# Fitting a minibinder to a Flavobacterium response regulator

The surface we are covering is a patch of helices and loops, with hydrophobic side chains in the middle and charged ones around the rim. It belongs to our target, a response regulator from an unclassified Flavobacterium, possibly just one domain of the protein.

Here is the target: MLKKRSVILLIDDDSVIDFLHKKLLIRAGITDPIITLYNGKTAIDELLKLNNQLNENDTILALLDINMPVLDGWGFLQELAVINSSLKFKLELFIVSSSSNPDDIIKSKSNPYVIDYLNKPLTSENIIKYLL

And here is our starting minibinder, 93 residues long: DDEDQKAMLRKRIEALRPEIKSFNELYGKFVDKAYRRGDPEEIDEEGSAKAAERAIRAGRKEKSEGEDEHRFEQLVNYARSLREVIADLEADQ

This is the structural model for those sequences.
Amino acid sequence: MLKKRSVILLIDDDSVIDFLHKKLLIRAGITDPIITLYNGKTAIDELLKLNNQLNENDTILALLDINMPVLDGWGFLQELAVINSSLKFKLELFIVSSSSNPDDIIKSKSNPYVIDYLNKPLTSENIIKYLL
Amino acid sequence: DDEDQKAMLRKRIEALRPEIKSFNELYGKFVDKAYRRGDPEEIDEEGSAKAAERAIRAGRKEKSEGEDEHRFEQLVNYARSLREVIADLEADQ
Repeated sequence: MLKKRSVILLIDDDSVIDFLHKKLLIRAGITDPIITLYNGKTAIDELLKLNNQLNENDTILALLDINMPVLDGWGFLQELAVINSSLKFKLELFIVSSSSNPDDIIKSKSNPYVIDYLNKPLTSENIIKYLL
Repeated sequence: DDEDQKAMLRKRIEALRPEIKSFNELYGKFVDKAYRRGDPEEIDEEGSAKAAERAIRAGRKEKSEGEDEHRFEQLVNYARSLREVIADLEADQ
């Protein structure tokens, strides 16, 4: 049986990537609600909104891009650190980025909120191996 | 609607083609001997796959070569994933 989540957040300003990832998740058997967010600021706002609706028995999966307008992925992680103690649900967060910079990979993997770094775009294999 | 979404995906595939073509041309030149080992007038897919595997192992993952190979693989996987989704949308019609 696939792991059940209350919500999946696709946090990426590239609408083609968001659509592609949404379809690949559905293809892999995901039936959970998927919400697309186009920058770090709206993503933080959505986490706070969901915090009013969810509780400690809920899990959110978030796929976070680094390069975004308004508030980028690093800025999102900084804001997450500020609000994390107030969040009721469990957050499973992966960075999904096209960066070839080894420093970004190291920084991602050393962040306490990031489960792992995955290359963008996700493949069906990555989804099955890491996200289901 | 599905036609608009397929058009969007195809547009992204077309945007990837120049870079994929450039990598394929560059990579093919470095492993051209391995790929053309069989009869040049008859394409042997099994021999070509084995030649590619042999070229990768012999060519080594030098620092810059490894980065180019990873980038090329990422681009090919991207195009493949886009085509998979297009095919799913077409099958739903």

The binder meets this patch with its first and fourth helices. Every structure and every change in binding I describe comes from computation, not experiment. Each design edits the best binder so far, which I call the reference, and edited positions always belong to the binder.

## 1. Positions 9, 84 and 88

We begin with leucine 9 to valine, glutamate 84 to leucine and aspartate 88 to alanine, which I would guess, from the prediction, greatly weaken binding. In the reference, Leu9 rests on target Phe19, Glu84 only grazes the target, and Asp88 forms a salt bridge with target Arg27. The variant has no reliable pose. Shortening Leu9 or losing the bridge could each be costly, but we cannot separate the edits. We keep the starting binder.

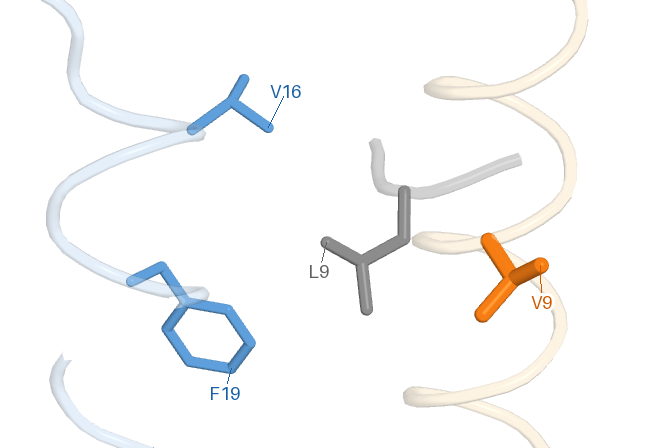
Leucine 9 to valine, overlaid on the earlier pose near target Val16 and Phe19, with the old side chain gray, the new one orange and target residues blue. The close-ups each come from a single predicted structure, whose polar contacts are dashed; the text goes by what most predictions agree on, which may be fewer bonds.

## 2. Positions 81 and 89

The binder with serine 81 to methionine and leucine 89 to methionine should, by prediction, bind more avidly than the reference. Ser81 touches target Leu20, while the longer, greasier Met81 also reaches Pro121. Met89 keeps leucine's contact with target Phe19. Filling hydrophobic space may be the gain, although binder Asn77 loses target Thr123, and binder Leu82 and Val85 lose Leu20. Both methionines go forward.

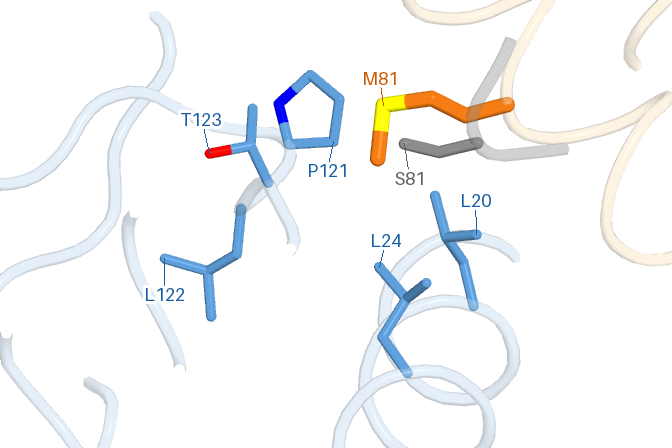
Serine 81 to methionine, with target Leu20, Leu24, Pro121, Leu122 and Thr123.

## 3. Position 89

Given methionine 89 to leucine, the model would expect diminished binding. This reversal isolates position 89, so its methionine does contribute. Both side chains lie against target Phe19, and contacts alone don't explain the difference. Perhaps an unbranched chain settles better against the ring. Met89 stays.

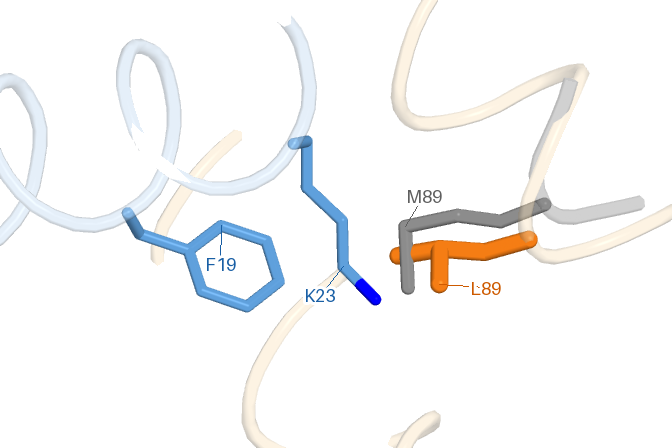
Methionine 89 to leucine, beside target Phe19 and Lys23.

## 4. Position 9

For leucine 9 to methionine, my computed guess is a large weakening of binding. Met9 still touches target Phe19, but its binder neighbor Met8 no longer does. I infer that this spot depends on leucine's particular shape, so hydrophobicity alone is not enough. We keep Leu9.

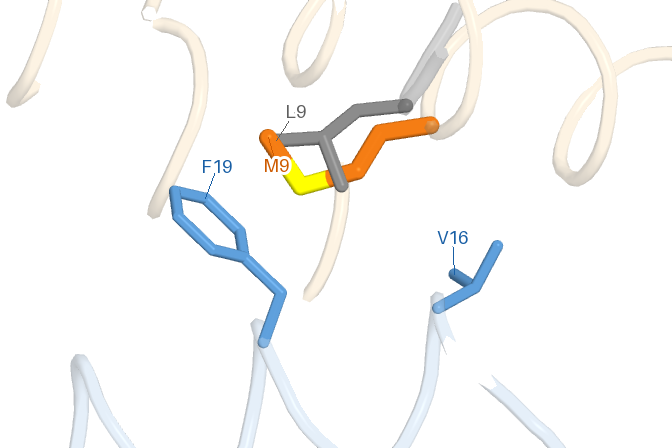
Leucine 9 to methionine, beside target Val16 and Phe19.

## 5. Position 5

With glutamine 5 to methionine, the binder is expected to hold the target about as avidly as the reference. Either residue leans on target Phe19, and binder Met8 again loses that ring. Since it happens here at no evident cost, that loss alone probably doesn't explain design 4. Gln5 stays.

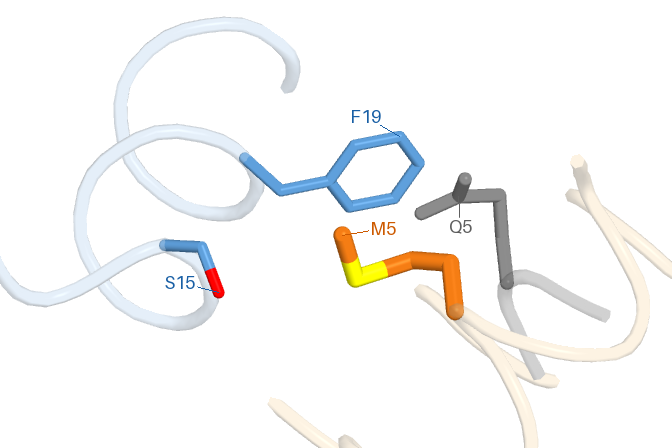
Glutamine 5 to methionine, near target Ser15 and Phe19.

## 6. Position 12

Given arginine 12 to glutamine, the model expects sharply diminished binding. Arg12 lies along target Val16 and forms a salt bridge with Asp14. Glutamine preserves the packing but, being neutral, loses the bridge. That points to the charge pair as an anchor, and we retain arginine.

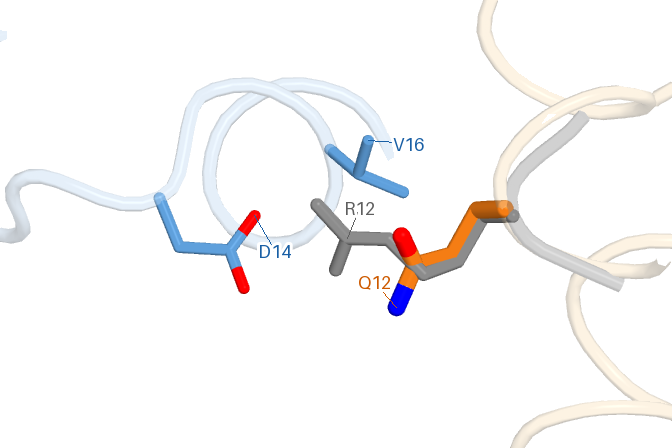
Arginine 12 to glutamine, with target Asp14 and Val16.

## 7. Position 84

My reading of the prediction for glutamate 84 to leucine is that it strengthens binding. Glu84 has no lasting contact, whereas Leu84 packs against target Arg27, plausibly along the hydrocarbon stretch of that side chain. Elsewhere, binder Gln74 meets target Ser98 and hydrogen-bonds to its backbone, binder Asn77 regains Thr123, and binder Met81 lets go of Pro121.

This suggests that the other edits caused the trouble in design 1, though the background differs. Leu84 joins the reference.

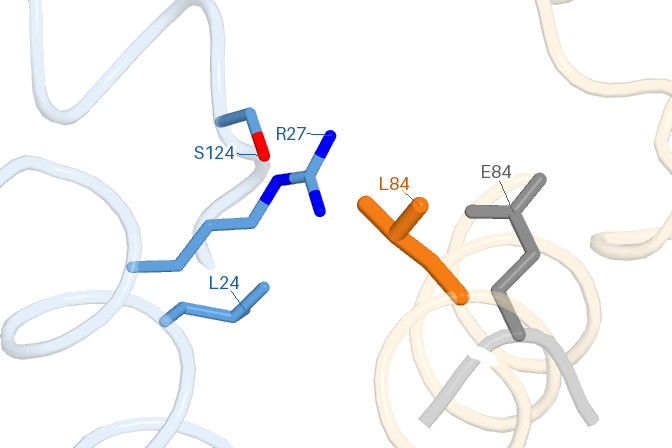
Glutamate 84 to leucine, among target Leu24, Arg27 and Ser124.

## 8. Positions 5, 23 and 46

The binder with glutamine 5 to glycine, phenylalanine 23 to tyrosine and glutamate 46 to serine should bind, in the model, about as avidly as the reference. Without a side chain, position 5 only brushes target Phe19. Positions 23 and 46 have no steady target contact before or after, while binder Met89 picks up target Lys23. We adopt none of these edits.

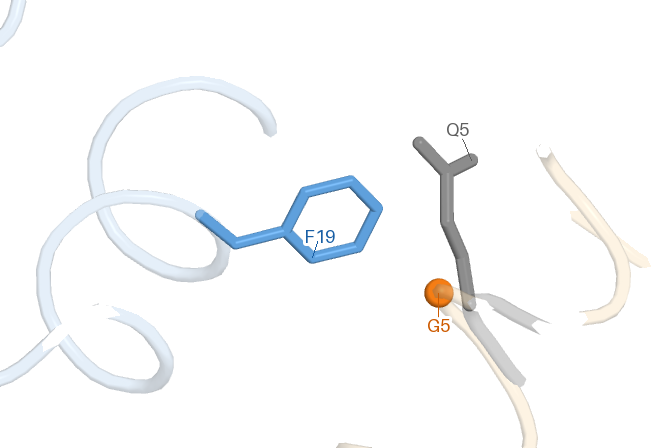
Glutamine 5 to glycine, beside target Phe19.

## 9. Positions 9, 49 and 70

Given leucine 9 to alanine, alanine 49 to phenylalanine and histidine 70 to alanine, the model would expect greatly diminished binding. In the reference, Leu9 touches target Phe19, His70 touches target Ser100, and Ala49 makes no regular contact. The variant cannot be placed with confidence. Design 4 makes me suspect position 9, but the other edits may share responsibility. The reference stands.

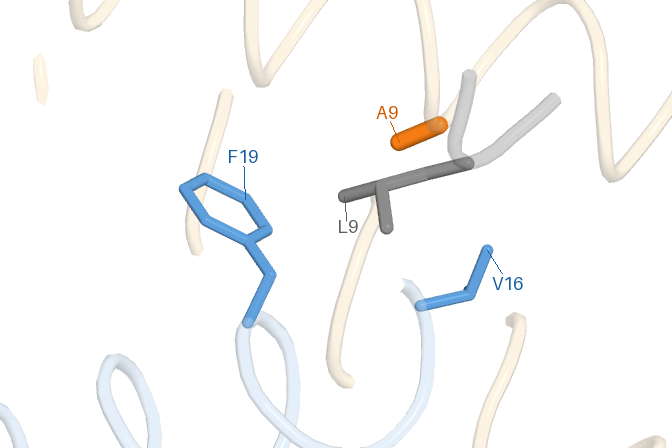
Leucine 9 to alanine, superimposed on the earlier pose by target Val16 and Phe19.

## 10. Positions 6, 26 and 49

Next come lysine 6 to leucine, leucine 26 to lysine and alanine 49 to arginine, and my guess from the model is that they strengthen binding. None of these positions steadily touches the target, before or after. Binder Met89 gains target Lys23, but it also does so in design 8 without benefit. The contacts leave this result unexplained, and no single edit earns the credit. All three go forward.

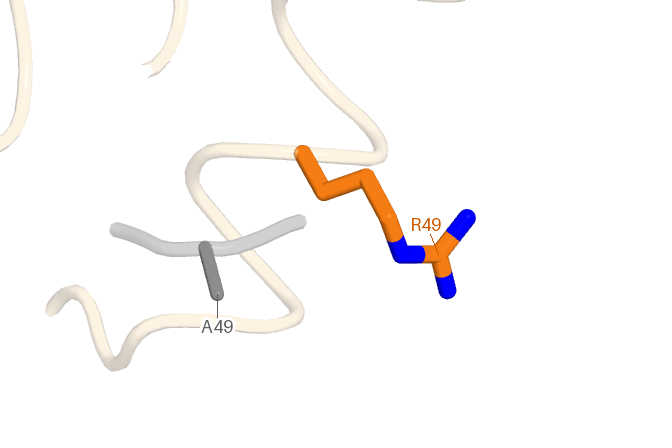
Alanine 49 to arginine, with the old binder overlaid on the new pose and no target residue near enough to draw.

## 11. Position 5

With glutamine 5 to glycine alone, predicted binding is about as avid as the reference's. The contact with target Phe19 fades. Meanwhile binder Asp2 forms a salt bridge with target Lys23, binder Leu9 reaches Leu20, and binder Arg49 touches Glu125, without net gain. Position 5 looks permissive, and we leave it as glutamine.

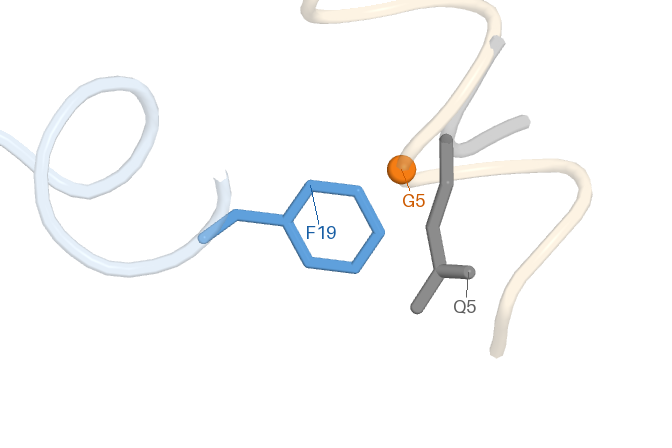
Glutamine 5 to glycine, next to target Phe19.

## 12. Position 46

Given glutamate 46 to serine, the model expects essentially unaltered binding. Neither residue, on the third helix, stays in touch with the target, so this charge seems dispensable. The reference is unchanged.

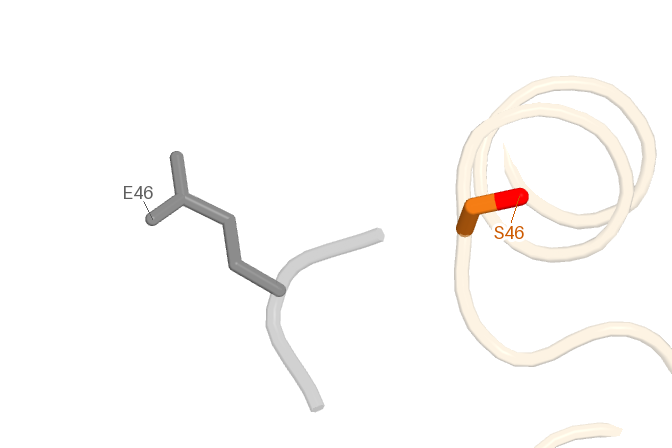
Glutamate 46 to serine, with the old binder placed on the new pose and no target residue in drawing range.

## 13. Positions 16, 59 and 78

For leucine 16 to alanine, glycine 59 to alanine and tyrosine 78 to leucine, I would guess from the computation that binding weakens severely. In the reference, Tyr78 spans target Ile17, Leu20 and Pro121, while Leu16 and Gly59 make no sustained target contact. No dependable pose emerges. The edits could disturb the interface, the binder's own fold or both, and we discard them.

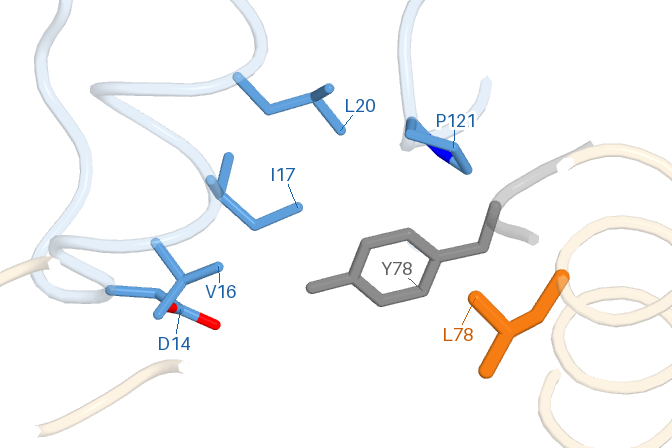
Tyrosine 78 to leucine, overlaid on the earlier pose among target Asp14, Val16, Ile17, Leu20 and Pro121.

## 14. Position 77

The binder with asparagine 77 to methionine is predicted to bind about as avidly as the reference. Met77 keeps target Thr123 and adds Pro121. Binder Glu45 gains hydrogen bonds to the backbone of target Ser124 and Glu125, but binder Arg80 loses its salt bridge with Glu125. These changes may offset one another. Asn77 stays.

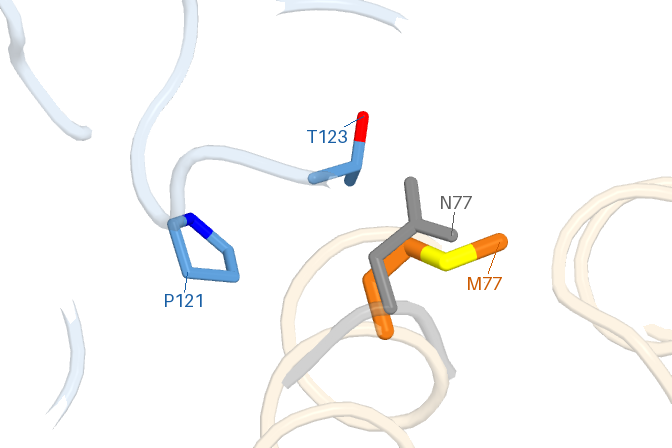
Asparagine 77 to methionine, with target Pro121 and Thr123.

## 15. Positions 25 and 78

Given glutamate 25 to lysine and tyrosine 78 to leucine, the model would expect roughly unaltered binding. Position 25 stays out of the interface. The smaller Leu78 keeps target Pro121 but gives up Ile17 and Leu20, and binder Asn77 now reaches Pro121 too. So leucine can be tolerated here, which shifts my suspicion in design 13 toward the alanines or the combination. We keep the reference.

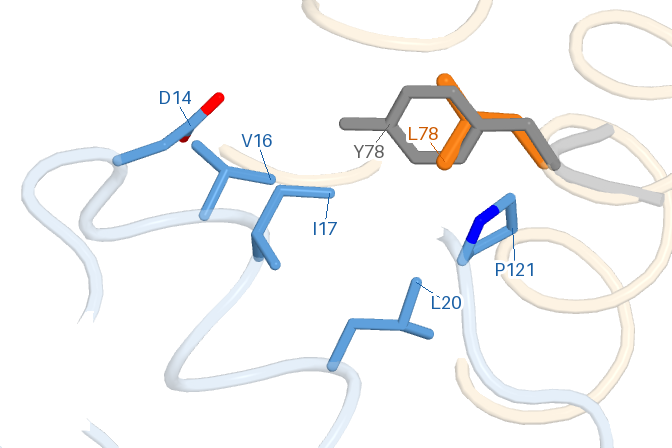
Tyrosine 78 to leucine, among target Asp14, Val16, Ile17, Leu20 and Pro121.

## 16. Position 44

My guess for aspartate 44 to proline, following the prediction, is that it leaves binding much the same. Neither residue engages the target, and this loop apparently accommodates proline's rigid backbone. Binder Asn77 gains target Pro121 without evident benefit. Asp44 remains.

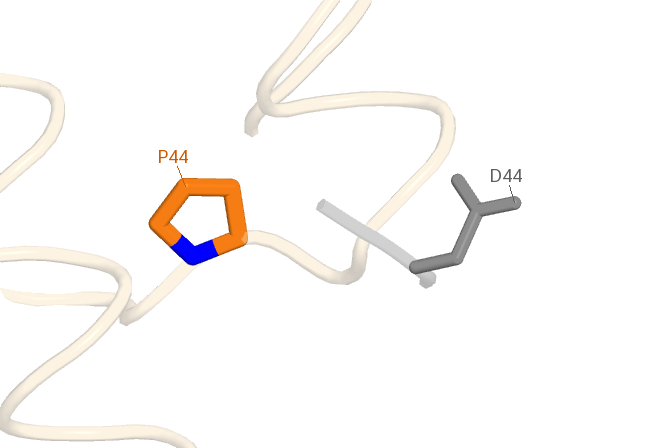
Aspartate 44 to proline, with the old binder superimposed on the new pose and no target residue close enough to show.

## 17. Position 85

The binder with valine 85 to tyrosine should, in the model, bind far less avidly than the reference. Val85 nestles among target Leu20, Lys23 and Leu24. With tyrosine there is no trustworthy pose, probably because the ring is too bulky for that space. We keep valine.

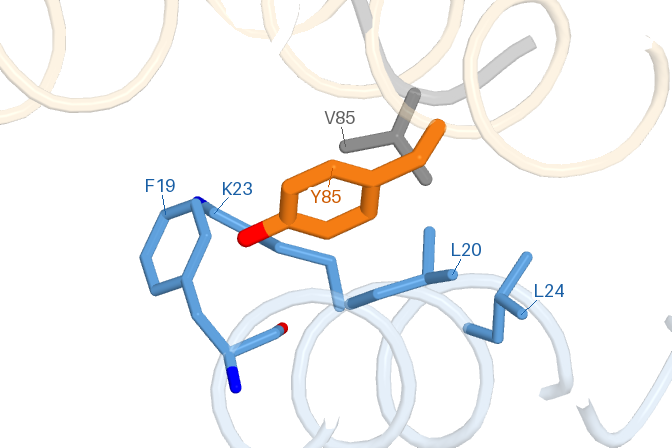
Valine 85 to tyrosine, laid over the earlier pose by target Phe19, Leu20, Lys23 and Leu24.

## 18. Position 84

Given leucine 84 to proline, the model expects drastically diminished binding. Leu84 rests on target Arg27, and the proline variant finds no convincing pose. Proline cannot donate a backbone hydrogen bond, so it likely distorts the fourth helix, which carries much of the interface. Leu84 stays.

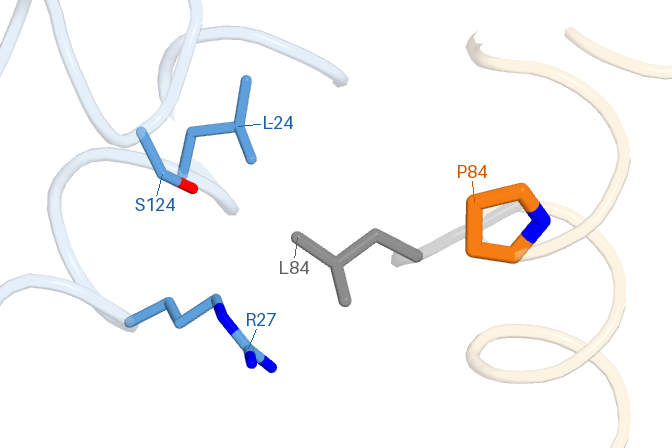
Leucine 84 to proline, overlaid on the earlier pose near target Leu24, Arg27 and Ser124.

## What this target wants

The best binder overall is design 10: DDEDQLAMLRKRIEALRPEIKSFNEKYGKFVDKAYRRGDPEEIDEEGSRKAAERAIRAGRKEKSEGEDEHRFEQLVNYARMLRLVIADMEADQ

It carries Leu6, Lys26, Arg49, Met81, Leu84 and Met89. Its interface is confidently modelled, and its predicted binding is far better than the starting binder's.

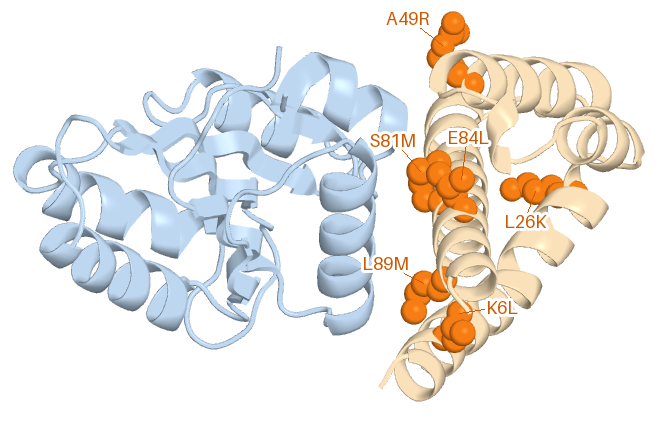
The whole final complex, with the target pale blue, the binder pale orange and side chains that differ from the start as orange spheres.

The predictions favor closely fitted hydrophobic side chains. Around target Phe19, that means leucine at binder position 9 and methionine at 89. Against target Leu20 and Leu24, it means a compact valine at 85, with Met81 alongside, though that edit is never tested alone. Against target Arg27, leucine at 84 is preferred to glutamate.

At the rim, the predictions favor Arg12 opposite target Asp14. Binder Asp88 pairs with target Arg27, binder Arg80 with Glu125, and binder Gln74 with the Ser98 backbone, although their individual worth is untested. Positions 5, 44, 46, 77 and perhaps 78 allow some freedom.

What the predictions tell us to avoid is replacing Leu9, neutralizing Arg12, crowding position 85 with an aromatic ring, or putting proline into the fourth helix at 84.